Shaping a minibinder against growth inhibitor PemK

The starting design is a helical minibinder of 91 residues that rests mainly its third and fourth helices against PemK, a growth inhibitor from Enterobacterales. All structures and outcomes here are computed, and none has been checked by experiment.

Target sequence: MSINFKPKVGQVLDCNYGVYPKDTNGCILDNIVDAHMPPEMVKRRLVIVLNGKLNGNSSIVVPLSTTLDEIKLKRGFHVQLDAGVIEDLKYFPPKTCWAKCDMVQTVSNRRLNKPMLAGRGWLSQCIPVNIITLIQQAILNSIKSSENLLM

Starting design: SKEFEKMKKELIKILKNMPISKKQYRRLIKLFEQVGRALEDEDQQKLEKPFKKFVKAAEKAGMSDKKLDKIVDKIYKKVPKLQEEQFKKQQ

Modelled complex:
């Protein structure tokens, strides 16, 4: 069920980014402009909220991935979150993950859900402020020319 | 709803095999019904408080972790039907 509240900065949520359309054989249709096409973000993923106060119906988020991209990490577009930073969840592995800050997106709050705990209940965790600061910097790195960056 | 009544019947089966008072039984059923209504209303904030109270009351009544985890898993599966399909295996 989708959230019915304004998420806090740093809050960890579950986002359904959707799916690529497929033909009857299960092959991805990558030319349907009204739908997701590669390499756009898809699947249900954990996200970190960066702004939940846009208009009450949408939030700015970054997705988490358990896949290391060494080039993007070195370029400062991704931020590592060590295993254990996020409390154990039912449907997401308790592994080291990376915030893909170059994939920052405004999404409908209808795509956002509270993650289920591995134990009992739902996650109410916010990421530590020092990690949020690194994520904000990685977003800036992703959207500006490196030639004139002194930040 | 049919699905809610099925879940309630399963809870009643579990409670029948527990040495609990009528007061504990009624409270557990009442809290479970509040959880069920919040699920039907699709309201996360309405769900969490009675869910937490239900879990705490079940623990106080002496429900085993195994039985309580089964009930919690059924509540989780009711939350969104698409959730399991989309969380299937990433390799």

Binder residues Q44, L47, E48, F51 and Y76 gather around the target's W122, with Q44 and L47 also touching its M1. The target's R120 lies against binder F51, L68 and V72 and forms salt bridges with E59, D65 and D69. Binder E48 pairs with target K114, and binder D73 with target K90. Each candidate carries swaps made to the parent, the best design so far.

1. Y76R with Q90K scores level with the parent. In helix 4, arginine keeps the tyrosine's packing on target M116 and W122 and still hydrogen bonds to the nearby backbone, but brings a like charge close to target K90. These effects may offset each other. The binder's new K90 finds no lasting partner, and the parent stays.

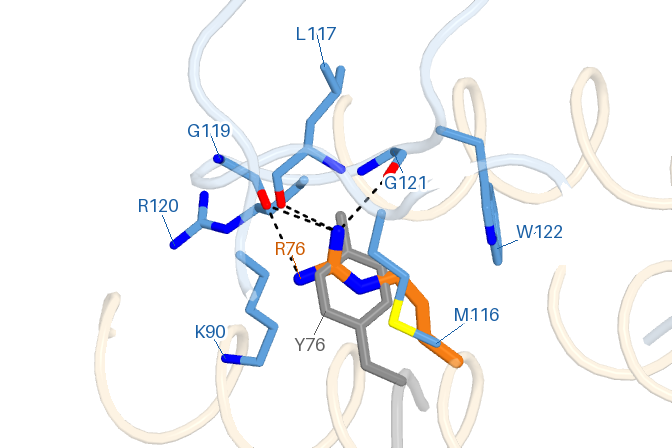
Y76R near target K90, M116 and W122, with the old side chain gray, the new one orange and target residues blue. Only one of the repeated predictions is pictured each time, with dashes for its possible hydrogen bonds; the text goes by what most predictions agree on, which may be fewer bonds.

2. L39V, Q44M and E48A are expected to leave affinity about unchanged. Methionine keeps the glutamine's packing on target M1, K114 and W122 and adds a backbone hydrogen bond to target N4, perhaps compensating for the salt bridge to K114 that alanine gives up. Binder position 39 only grazes M1 either way. The swaps are dropped.

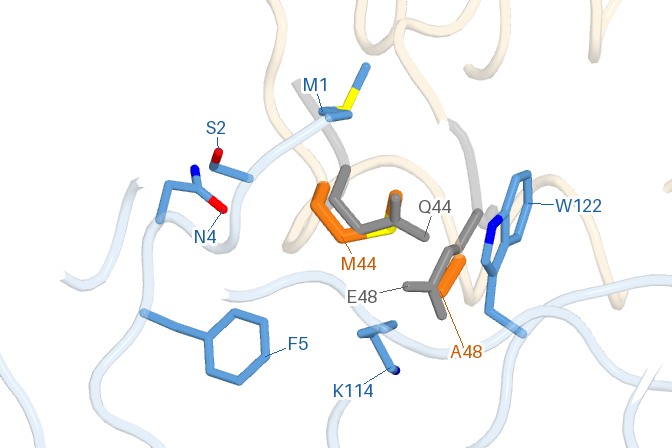
Q44M and E48A beside target M1, N4, K114 and W122.

3. Q45M, V72M and Y76Q give a poorer predicted binder. Of the tyrosine's contacts, glutamine retains only target M116, losing W122, K90 and the backbone hydrogen bonds. It may be too small to span this patch. Binder M45 also lets go of target N4, while M72 still lies against target R120.

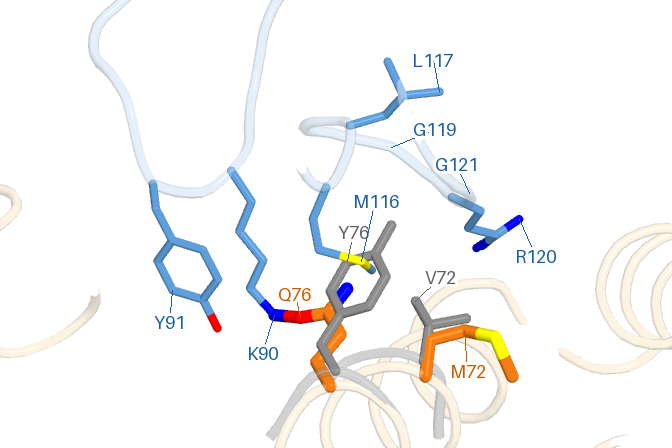
Y76Q and V72M near target K90, M116 and R120.

4. E42L with Q86E outperforms the parent in silico. The loop glutamate only brushed target M1, whereas leucine packs against it, a natural pairing of nonpolar side chains and the likelier source of the gain. Binder E86 has no steady contact, though binder Q90 now hydrogen bonds to target R110. This candidate becomes the parent.

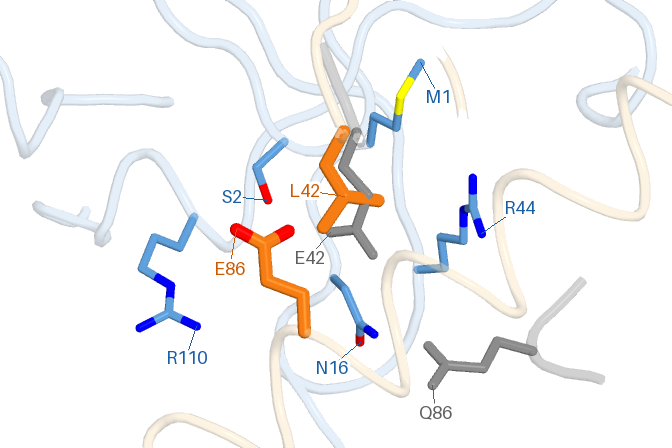
E42L and Q86E with target M1, R44 and R110.

5. L47F and D73V are expected to reduce affinity sharply. No reliable bound arrangement emerges, so only the old contacts offer clues. Phenylalanine may crowd the place leucine held against target M1 and W122, and valine cannot replace the aspartate's salt bridge to target K90.

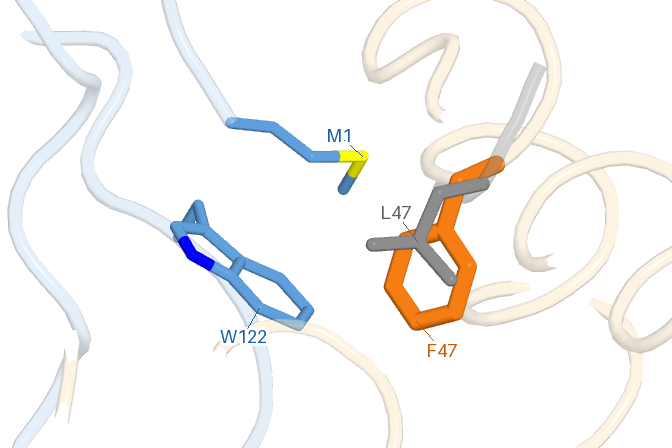
L47F beside target M1 and W122.

6. With Y76F, P80M and Q90N, the candidate scores far above the parent. Phenylalanine gives up the tyrosine's hydrogen bonds to the target backbone, yet keeps M116 and W122 and packs on target K90. Proline hardly reached M116, while methionine covers target R44, Y91 and M116, and removing a proline may also steady helix 4. Asparagine keeps the hydrogen bond to target R110 and adds packing. Nearby, binder Q83 gains contacts with target R44 and N113, and F87 with N16. No swap can be credited alone, and all pass into the new parent.

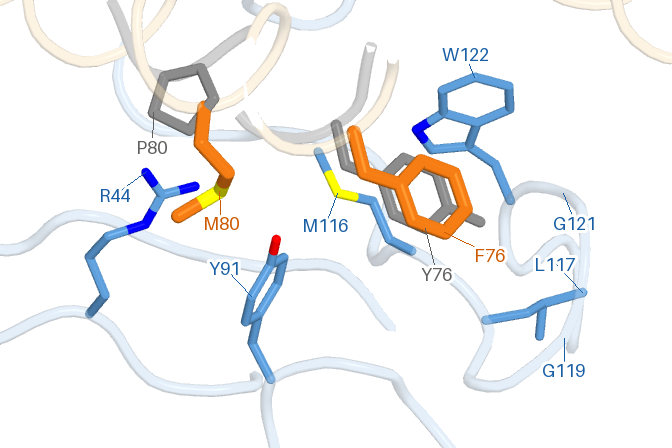
Y76F and P80M among target R44, Y91, M116 and W122.

7. Q44L with V72W underperforms in silico. Valine touched only target R120, whereas tryptophan spreads across that loop from M116 to W122. However, binder F76 loses W122 and M80 loses M116, suggesting that the large ring displaces its neighbors. Leucine at binder position 44 also gives up target M1. The parent is kept.

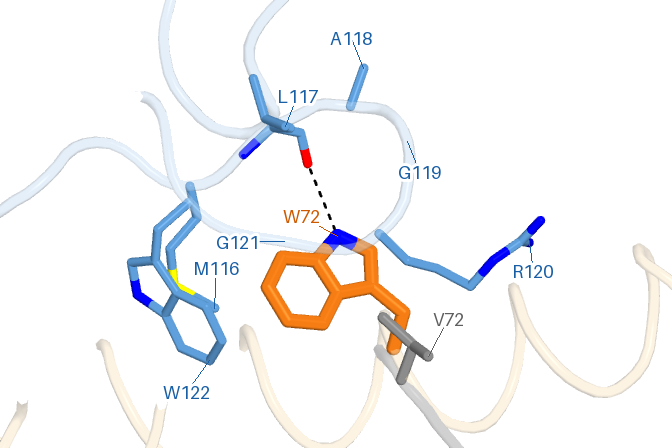
V72W against the target loop from M116 to W122.

8. E48Q, F87Q and N90E are expected to hurt considerably. Binder Q48 loses the salt bridge to target K114 and most of its packing there and on W122. Without the ring, binder Q87 keeps target N16 but not G18. Binder E90 forms a salt bridge with target R110, but this apparently cannot repay the losses.

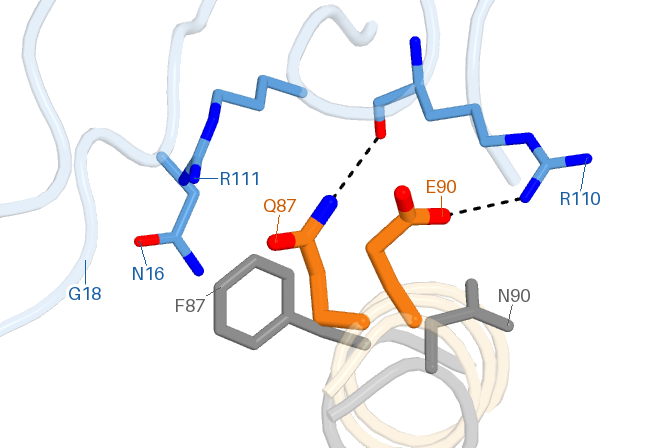
F87Q and N90E near target N16, G18 and R110.

9. L42I, F51V and D65W make a much poorer predicted binder, with no trustworthy placement on the target. Valine shrinks a side chain that lay on target R120 and W122, and tryptophan removes an acidic partner of R120. Either could weaken the hold on that arginine. Isoleucine is a milder change, replacing the leucine on target M1.

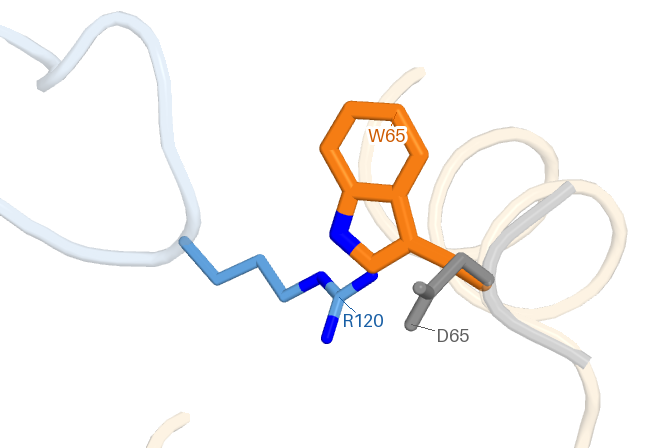
D65W beside target R120, with the variant laid onto the parent's pose.

10. Q44Y, V72D and N90K score far below the parent. Tyrosine extends the glutamine's contacts along the target's N-terminus, but binder L47 loses M1, and F76 loses target K90 and W122. Aspartate gains a salt bridge to target K90 while putting charge in a formerly nonpolar spot, and lysine sets a positive charge beside target R110. Repulsion and disturbed packing may outweigh the new contacts.

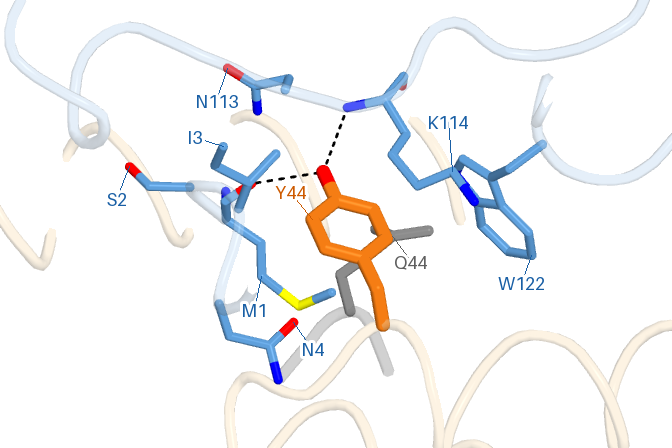
Q44Y among target M1, I3, K114 and W122.

11. D43Y with E48D is expected to reduce affinity greatly. Tyrosine trades a hydrogen bond to target N4 for packing. The shorter aspartate at binder position 48 keeps the salt bridge to target K114 but no longer packs on it or on W122, so charge alone may not be enough. Binder L42 also slips off target M1, and F76 off target K90.

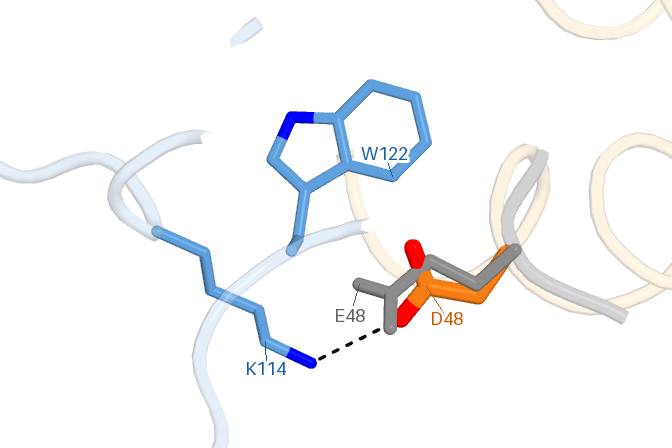
E48D beside target K114 and W122.

12. E48Q and D73N together underperform in silico. Each acid becomes its neutral amide, and the salt bridges to target K114 and K90 become hydrogen bonds, which probably hold the lysines less firmly. Binder Q48 also loses target W122, and F76 its packing on K90.

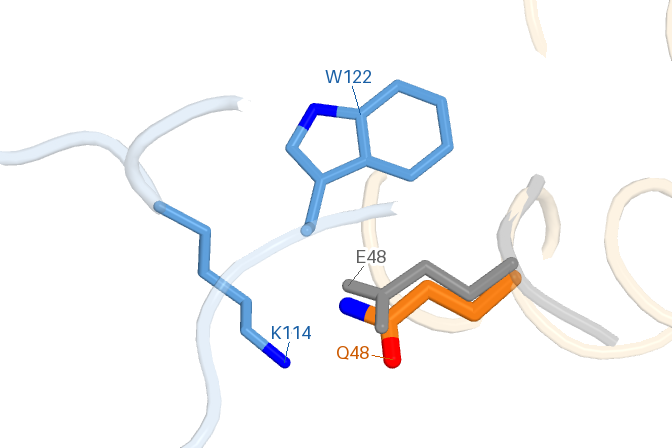
E48Q next to target K114 and W122.

13. L39M with L68M is expected neither to help nor to hurt. At binder position 68, methionine lies on target R120 as leucine did, suggesting that either nonpolar chain suits the arginine's hydrocarbon stem. In helix 2, binder M39 loosens the leucine's contact with target M1. The parent stands.

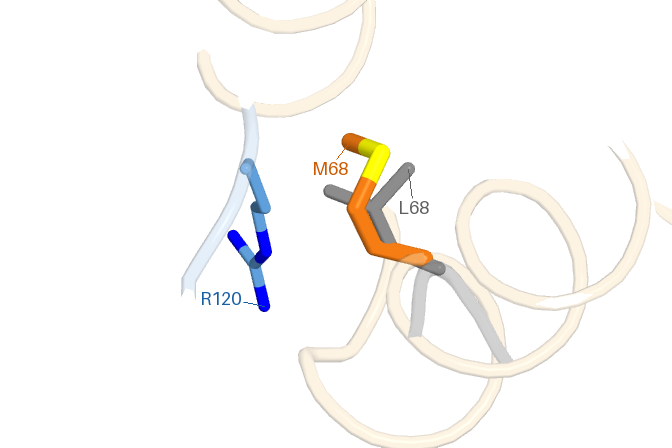
L68M against target R120.

14. L47I, E48F and N90T score below the parent. Isoleucine keeps target M1 and W122. Phenylalanine packs on target K114 and W122 but cannot form the salt bridge, and threonine loses the hydrogen bond to target R110. These polar losses may explain the decline, along with lost packing by binder L42, Q44 and F76.

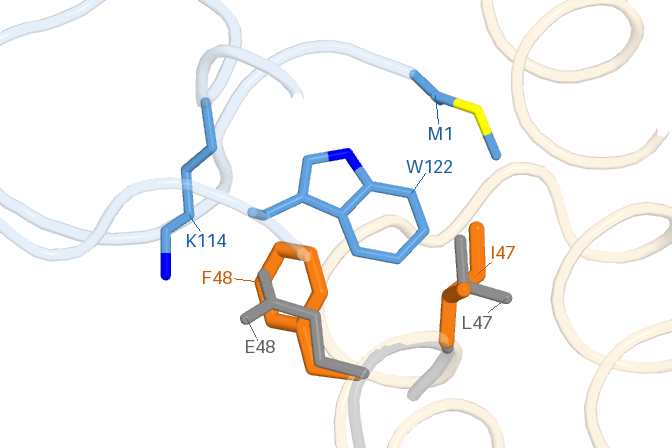
E48F and L47I near target M1, K114 and W122.

15. L47R, E59I and F76I underperform badly in silico and yield no credible complex. Arginine puts charge where leucine met target M1 and W122. Binder position 59 loses the acid that paired with target R120, and position 76 the ring that lay on target K90, M116 and W122. Any of these could be responsible.

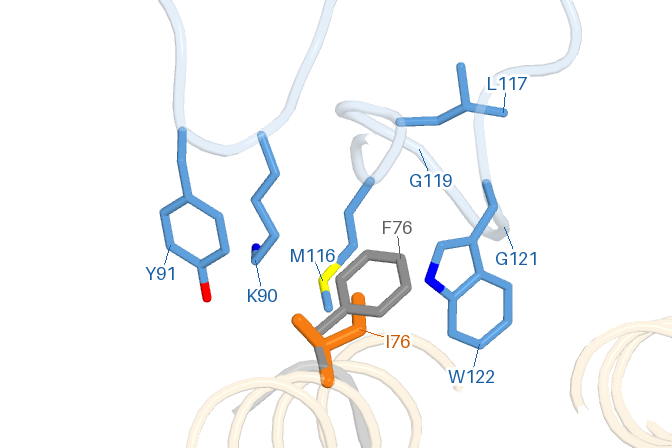
F76I near target K90, M116 and W122.

16. L42I with E84N scores about the same as the parent, which is retained. Isoleucine packs on target M1 as leucine did, and asparagine turns a salt bridge to target R44 into a hydrogen bond. This tolerance suggests that F51V, D65W or both drove the decline in candidate 9.

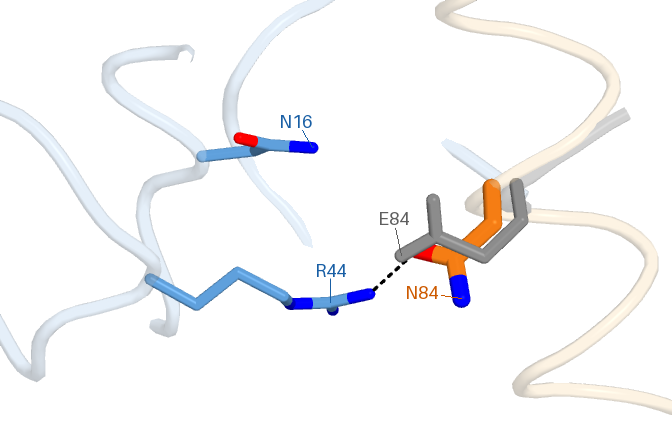
E84N near target N16 and R44.

The best design is candidate 6, which carries E42L, Y76F, P80M, Q86E and Q90N. It is a far better predicted binder than the start, and its interface is modelled with confidence.

Final design: SKEFEKMKKELIKILKNMPISKKQYRRLIKLFEQVGRALEDLDQQKLEKPFKKFVKAAEKAGMSDKKLDKIVDKIFKKVMKLQEEEFKKNQ

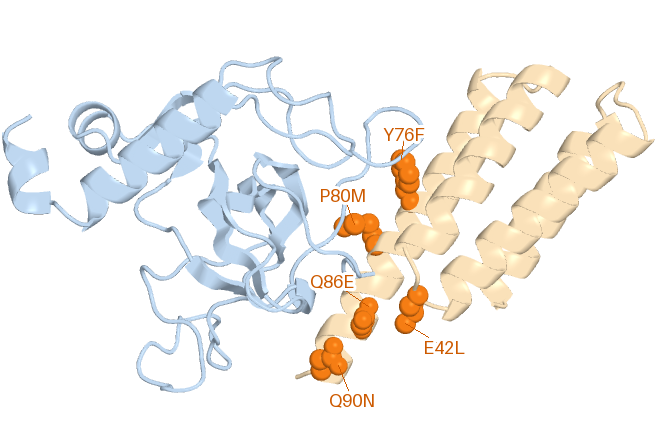
The whole final complex, with the target pale blue, the binder pale orange and side chains that differ from the start as orange spheres.

The predictions favor nonpolar cover for target M1, M116 and W122: leucine or isoleucine at binder position 42, leucine at 47, phenylalanine at 51 and 76, and methionine at 80. They also favor acids facing the target's basic residues, with binder E48 on K114, D73 on K90, and E59, D65 and D69 around R120, whose stem takes leucine or methionine at 68. Toward the end of helix 4, the favored design sets F87 on target N16 and G18, and a neutral amide at binder position 90 on target R110.

Because swaps came in groups, the warnings are inferences. The predictions disfavor bulky rings at binder positions 44, 47 and 72, charge at 47 or 72, much smaller side chains at 51 or 76, and stripping the acids around target R120. Extra contacts are not expected to help when they cost the packing already in place.